# Design review: a helical minibinder against a DUF3168 protein

The target was a DUF3168 domain-containing protein from Micromonosporaceae, possibly a single domain of it. Its binding site lay across several beta strands and their adjoining loops, with a tyrosine-rich patch bordered by charged and polar residues.

Target sequence: MIREHADAVLALLRAAPGTTALTVYDGAVAEDPVTGRSKPPPYALVYFADADPEEPDSRPLSARPARYVLRAYVHSVGLTATASRSVAERVRAALLNVRPTVAGRQCWPIRREDGQPPQRDDSTGSPVMDRVDVYRLESEPA

Starting binder sequence: MSPEEQARSVKRILRRLEREFLRFLRKNPGVSEENVKEQQKFIKKINKYQTRYVRLKREIRRERAQ

Here is the predicted structure of the unmutated complex.
């Protein structure tokens, strides 16, 4: 179930509006095969995790539709704070309030759970700016 | 331990891991190889416990349907 929903999110991100295609990585930044170093920004890096639906009462039991929840942890990475914010805005435009298509599922509009301002990452020797936003996708059987 | 007790325990671990992951992201900005490895470990662990939680909920439903 996670793969189908994650693929839908990745497809939305890769179609993000803008003058150039948004580089989107799933779980790992690509490395330059010659130098072995990570590819330079700008890009989005996404981690996916299943989450439990917030259910107010576990009773009565199985009369409810089987809800599914996916969280996407999206790093919006740029060489400057402005570039990082620009990536984050493209991510927001691609995901926020968008209803993805997943076969056999009825999806709700994607929501944003959390966001942070860009922060400097000096750890790699080539400083970058990194902003993390958390998006939530919910679905039920169609 | 009953499946219900196991499910509650797993849920507590999941909520803790989710909070710890967000805290890690706030305290360790960036996407260095070291940070990405640690983030991947968090995600793998969260997904492992979520899978176990889903299995336990299915088991509880089966037992109640008998």
């Amino acid at each position: 179930m996670i793969r189908e929903h994650a693929d839908a999110v990745l497809a939305l991100l890769r179609a993000a509006p803008g003058t150039t295609a948004l580089t989107v990585y799933d779980g790992a930044v690509a490395e330059d095969p010659v130098t072995g170093r990570s590819k330079p920004p700008p890009y989005a890096l996404v981690y996916f995790a299943d989450a439990d639906p917030e259910e107010p009462d576990s009773r009565p039991l199985s009369a409810r539709p089987a809800r599914y929840v996916l969280r996407a942890y999206v790093h919006s990475v740029g060489l400057t704070a402005t570039a990082s914010r620009s990536v984050a805005e493209r991510v927001r435009a691609a995901l926020l309030n968008v209803r993805p298509t997943v076969a056999g599922r009825q999806c709700w509009p994607i929501r944003r759970e959390d966001g942070q301002p860009p922060q400097r990452d000096d750890s790699t020797g080539s400083p970058v700016m990194d902003r993390v936003d958390v998006y939530r996708l919910e679905s039920e059987p169609a | 331990m009953s499946p219900e007790e196991q499910a509650r325990s797993v849920k507590r671990i999941l909520r803790r891991l989710e909070r710890e992951f967000l805290r890690f992201l706030r305290k360790n900005p960036g996407v260095s190889e070291e940070n990405v490895k640690e983030q991947q470990k968090f995600i793998k662990k969260i997904n492992k416990y979520q899978t176990r939680y889903v299995r336990l909920k299915r088991e509880i439903r089966r037992e109640r349907a008998q």

The 66-residue binder consisted of two helices joined by a short loop. Helix 1 lay against target Arg71 and Tyr73, the loop reached target Tyr43 and His75, and helix 2 ran from target Tyr47 toward Asp52. All structures and binding effects described here were computed, not measured. Each mutant was made from the running best, initially the starting binder, and compared with it.

## 1. V31T

The replacement V31T strengthened the modelled interaction and was carried forward. In the binder's loop, Val31 had rested against target Tyr43, Leu45, His75 and Val77, with a backbone hydrogen bond to Asp121. Threonine kept the Leu45 and His75 contacts, lost those with Val77 and Asp121, and hydrogen-bonded to Tyr43. A hydroxyl on a valine-sized side chain probably suited this partly polar pocket.

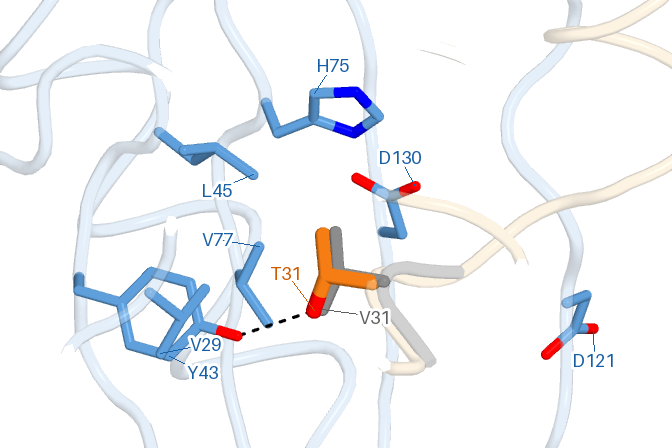
V31T, with the old side chain gray and the new one orange, among target residues in blue, including Tyr43, Leu45 and His75. These views use one predicted model apiece and draw its polar contacts as dashes; the description keeps to bonds found in a majority of the models.

## 2. K27R/V36E

With K27R/V36E, the modelled interaction became much weaker. Binder position 27 had no lasting target contact in either form. On helix 2, Val36 had grazed target Gly27, Ala28, Leu45 and Tyr47, whereas glutamate met Ala28 and hydrogen-bonded to the Val29 backbone. Contacts shifted along the helix, and binder Gln39 and Asn47 each lost a hydrogen bond. Placing a charge beside a largely nonpolar surface may have outweighed the new contacts.

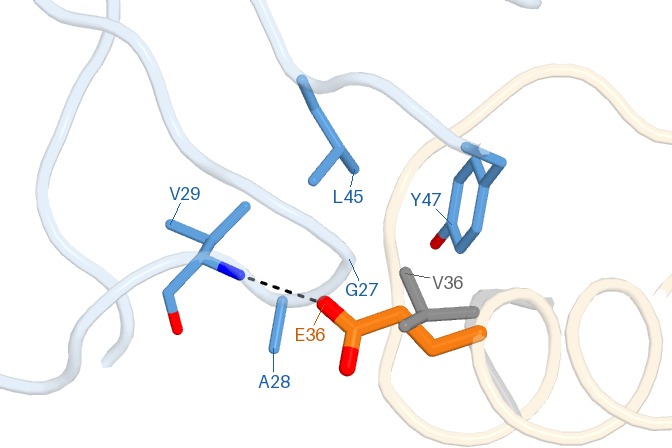
V36E beside target Gly27, Ala28, Val29, Leu45 and Tyr47.

## 3. P29V/E33A

The P29V/E33A mutant had a weaker modelled interaction. In the binder's loop, Pro29 had touched target Arg120, while valine touched Gln119. Alanine at binder position 33 removed a negative charge near target Glu31, and new contacts appeared elsewhere. These apparently favorable changes did not explain the result, although losing proline might have loosened the loop.

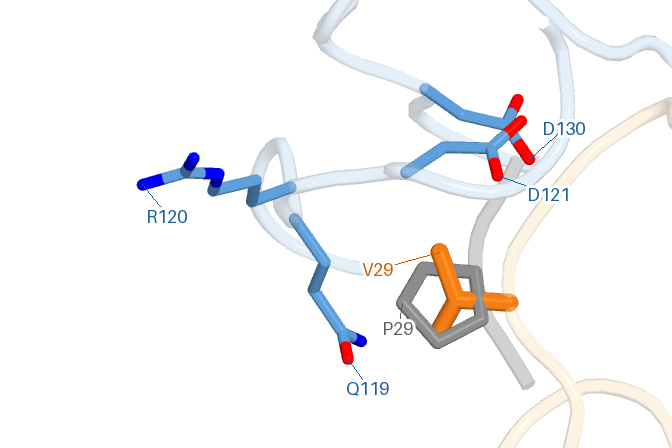
P29V with target Gln119, Arg120, Asp121 and Asp130.

## 4. R64L

R64L left the modelled interaction essentially unchanged and was not kept. Near the end of helix 2, binder Arg64 had only brushed target Leu61, and leucine found no persistent partner. The position seemed too peripheral to matter much.

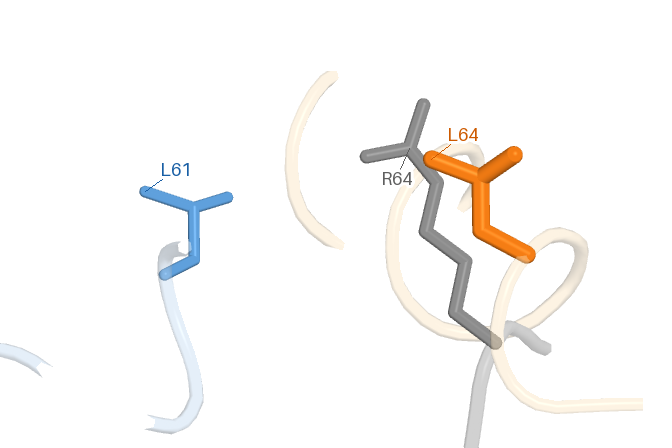
R64L near target Leu61.

## 5. L22F/Q50N

Together, L22F/Q50N greatly weakened the modelled interaction. On helix 1, Leu22 had leaned on target Tyr73, but the bulkier phenylalanine met Asp114 and Val134 instead. On helix 2, Gln50 had lain along target Asp50 and Ala51 and hydrogen-bonded to Asp52, while the shorter asparagine reached only Asp50. Either loss could have been responsible.

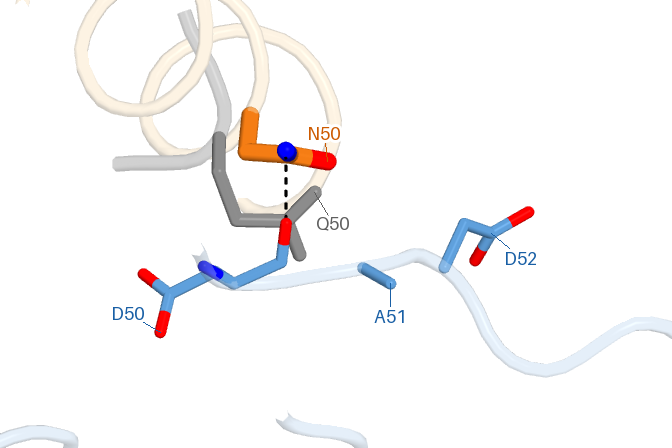
Q50N alongside target Asp50, Ala51 and Asp52.

## 6. L25R

The modelled interaction was far weaker after L25R. Binder Leu25, on helix 1, had made only light contact with target Tyr73, His75 and Val132, yet the mutant could not be placed reliably on the target. A long, charged side chain was probably hard to accommodate beside these residues.

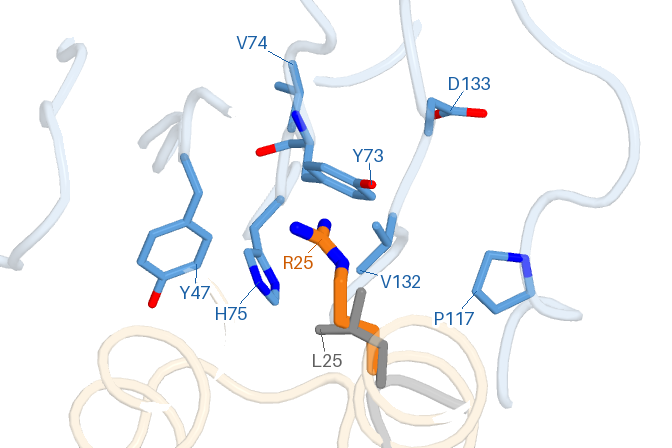
L25R, overlaid on the running best's pose, with target residues including Tyr73, His75 and Val132.

## 7. R26E/I60T

R26E/I60T made little difference to the modelled interaction, so the running best stood. On helix 1, Arg26 had rested on target Pro117 and Pro118, contacts that glutamate gave up. Binder position 60 engaged the target neither before nor after. Tolerance of a charge reversal suggested that Arg26 contributed little at this stage.

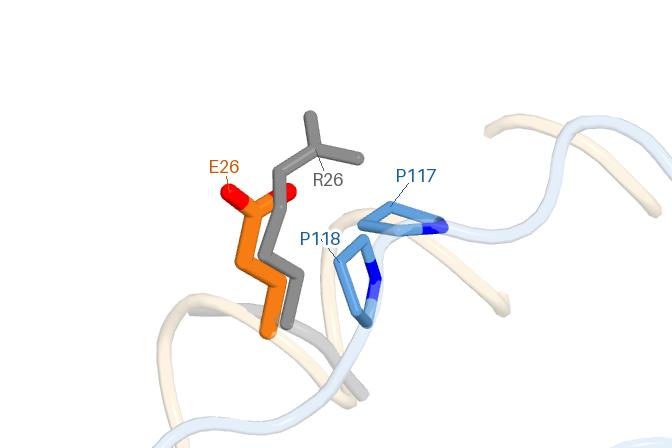
R26E next to target Pro117 and Pro118.

## 8. E18D/R26L

Combining E18D/R26L made the modelled interaction much weaker. On helix 1, Glu18 had formed a salt bridge with target Arg71, and Arg26 had touched target Pro117 and Pro118. The mutant had no dependable binding arrangement. Since position 26 had tolerated glutamate, suspicion fell on aspartate's shorter reach, though an effect of leucine could not be excluded.

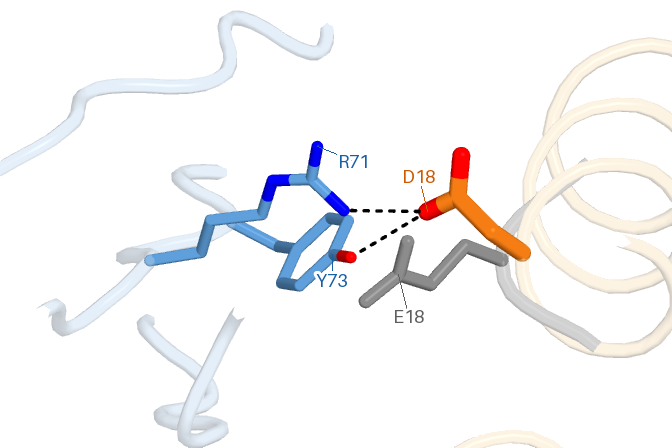
E18D with target Arg71 and Tyr73.

## 9. F21E/I43L

F21E/I43L sharply weakened the modelled interaction. Binder Phe21 and Ile43 had converged from the two helices on target Tyr73, with Ile43 also covering target Tyr47. The mutant's position on the target was uncertain. Putting a carboxylate against this aromatic patch was a likely cost, but leucine's different branching could also have disturbed the fit.

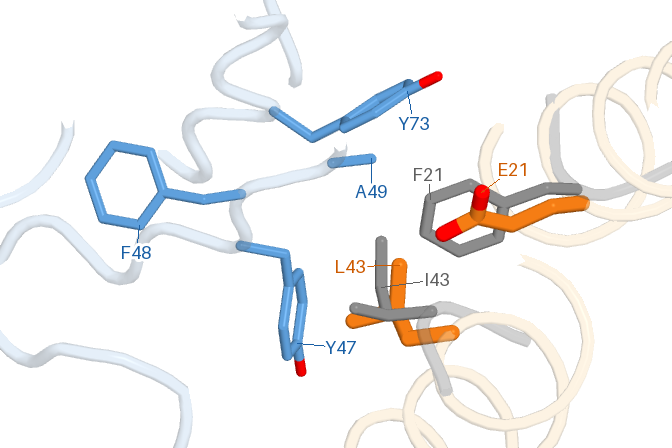
F21E/I43L, superimposed on the running best's pose, with target Tyr47, Phe48, Ala49 and Tyr73.

## 10. F21W

The single replacement F21W gave a far weaker modelled interaction. Tryptophan preserved the aromatic character of binder Phe21, which had sat against target Tyr73, but no reliable complex was predicted. Aromaticity alone was apparently insufficient, and the larger ring system may not have fitted.

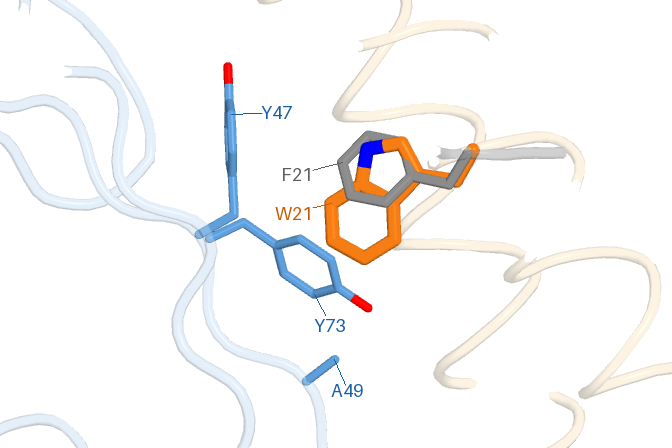
F21W, laid onto the running best's pose, beside target Tyr47, Ala49 and Tyr73.

## 11. K11H

After K11H, the modelled interaction stayed about the same, and lysine was retained. Both side chains at this helix 1 position only skimmed target Asp52, so there was probably little to lose.

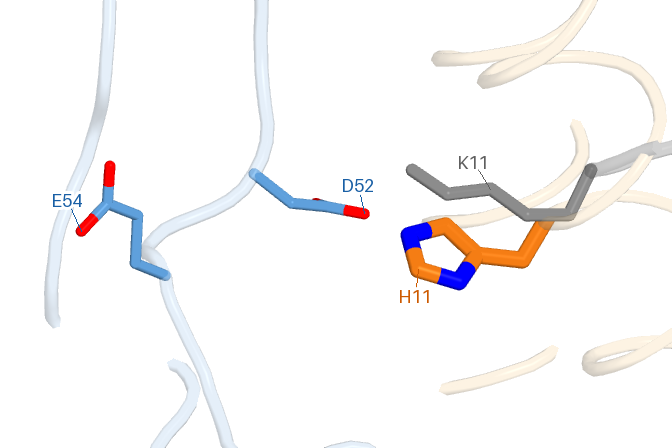
K11H near target Asp52 and Glu54.

## 12. L22A/Q50I

In the L22A/Q50I mutant, the modelled interaction weakened greatly. Alanine removed most of the binder side chain that had met target Tyr73, and isoleucine could not reproduce the hydrogen bond from binder Gln50 to target Asp52. With no trustworthy complex to inspect and both positions changed, the cause remained unresolved.

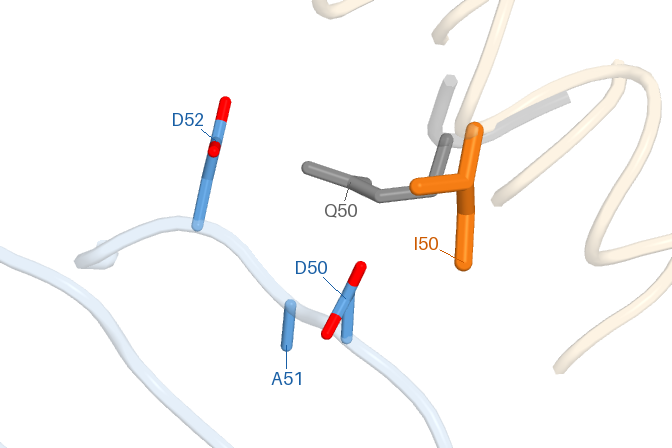
Q50I, overlaid on the running best's pose, with target Asp50, Ala51 and Asp52.

## 13. Q50M/Y53L

The modelled interaction grew stronger with Q50M/Y53L, which joined V31T in the running best. On helix 2, Met50 gave up glutamine's hydrogen bond but lay along target Asp50, Ala51 and Asp52. Binder Leu53 maintained tyrosine's contact with target Asp52, and binder Lys57 gained a salt bridge to target Glu54. Flexible methionine may have followed this surface well, but neither replacement was tested alone.

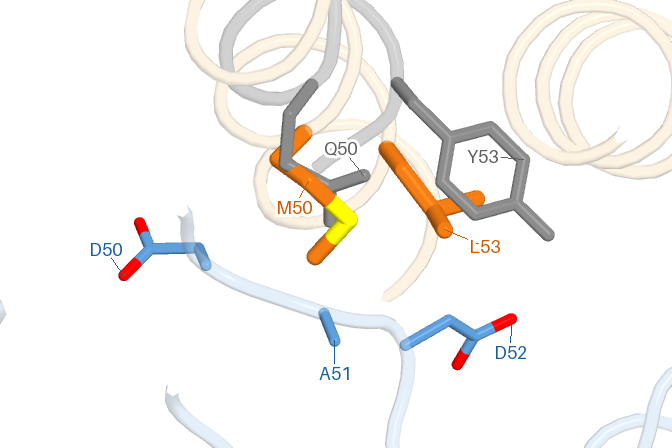
Q50M/Y53L against target Asp50, Ala51 and Asp52.

## 14. M50K/K57R

M50K/K57R left the modelled interaction much weaker. Binder Lys50 still touched target Asp50 and Ala51 and added a hydrogen bond to the Ala51 backbone, but lost methionine's contact with Asp52. Binder Arg57 kept the salt bridge to target Asp52 and lost that to Glu54. Despite its acidic neighbors, Lys50 formed no salt bridge that might have offset partial burial of its charge.

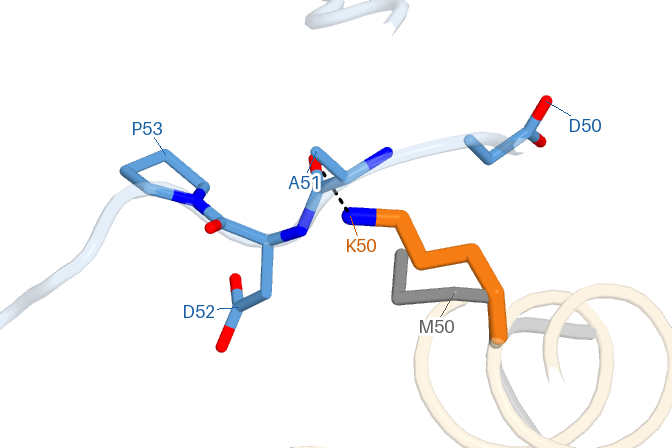
M50K with target Asp50, Ala51, Asp52 and Pro53.

## 15. E18D/L22K

A weaker modelled interaction followed E18D/L22K. Binder Asp18 merely grazed target Arg71 and Tyr73, losing glutamate's salt bridge. Binder Lys22 traded leucine's packing against Tyr73 for a glancing contact with target Asp114. A salt bridge from binder Lys11 to target Asp52 also disappeared. Both replacements plausibly loosened helix 1's hold, in unknown proportions.

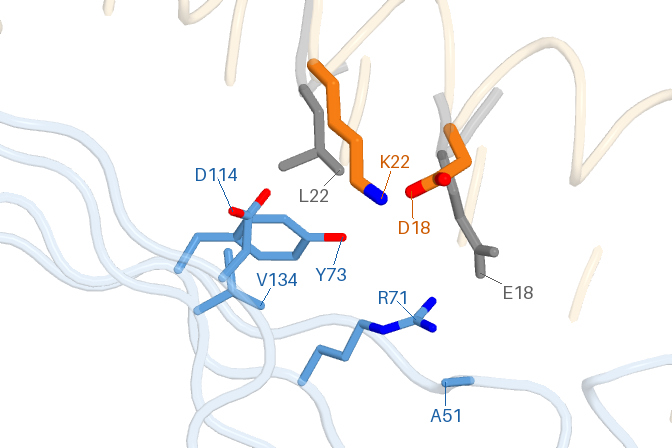
E18D/L22K among target residues including Arg71, Tyr73 and Asp114.

## 16. K57R

On its own, K57R scarcely altered the modelled interaction and was not adopted. Binder Arg57 preserved the salt bridges to target Asp52 and Glu54 and added packing against Glu54 and Leu61. Binder Lys11 and Arg15 gained salt bridges to target Glu55, while binder Leu53 lost its Asp52 contact. This neutral result pointed to M50K, alone or in combination, as the liability in mutant 14.

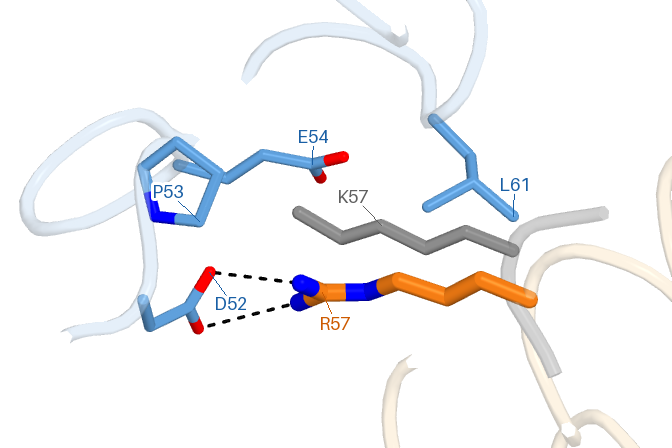
K57R beside target Asp52, Pro53, Glu54 and Leu61.

## 17. S9E/Q39S

S9E/Q39S made the modelled interaction stronger, and both replacements were kept. Position 9, on helix 1, had no sustained target contact in either form. On helix 2, Ser39 still touched target Tyr47 but lacked glutamine's hydrogen bonds to Tyr47 and His75. The contacts did not account for the gain. Serine might have relieved crowding, or glutamate might have stabilized its helix.

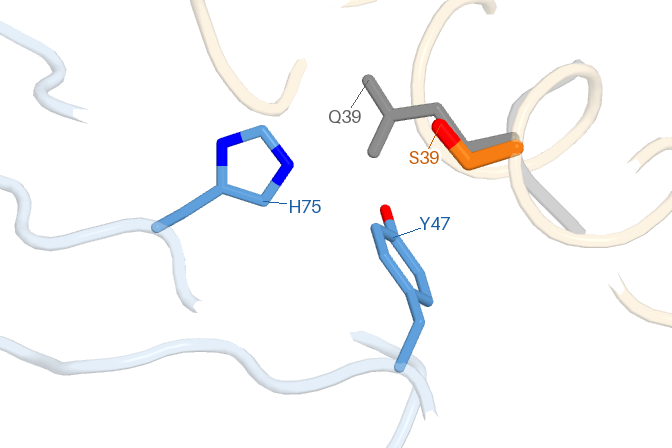
Q39S with target Tyr47 and His75.

## The resulting design

The overall best was mutant 17, carrying S9E/V31T/Q39S/Q50M/Y53L. Its modelled interaction was far stronger than the starting binder's, and its interface was predicted with confidence.

Final binder sequence: MSPEEQAREVKRILRRLEREFLRFLRKNPGTSEENVKESQKFIKKINKYMTRLVRLKREIRRERAQ

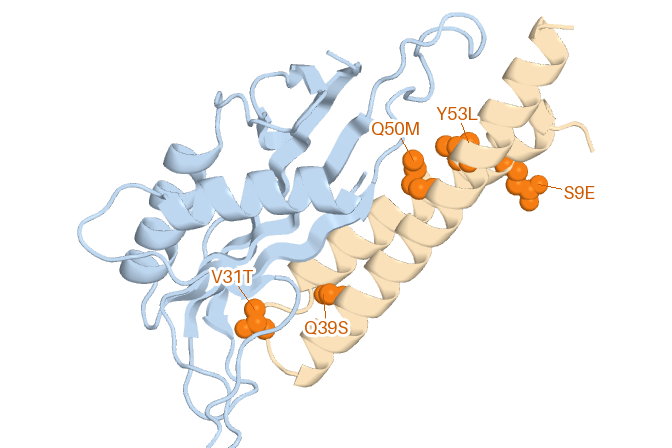
The final complex, with the target pale blue, the binder pale orange and the side chains changed by S9E/V31T/Q39S/Q50M/Y53L as orange spheres.

## What the target wants from a binder

The predictions favored close-fitting hydrophobic cover for target Tyr73 and Tyr47, supplied by binder Phe21, Leu22 and Ile43, with Leu25 alongside. At the edges, they favored binder Glu18, long enough to pair with target Arg71, and Thr31, whose hydroxyl reached target Tyr43. Threonine was the only gain traced to a single replacement.

Along helix 2, the preferred combination had a small Ser39 against target Tyr47, nonpolar Met50 and Leu53 over the target's Asp50 to Asp52 stretch, and lysine or arginine at position 57 to pair with Asp52. Binder positions 11, 26, 60 and 64 each tolerated a replacement.

The predictions argued most clearly against tryptophan at binder position 21, arginine at 25 and lysine at 50. Paired replacements also cautioned, less conclusively, against shortening binder Glu18, exchanging Leu22 or Pro29, and putting glutamate at 21 or 36. Overall, they favored snug, uncharged side chains over the target's tyrosines, with charges at the rim where they could reach a partner.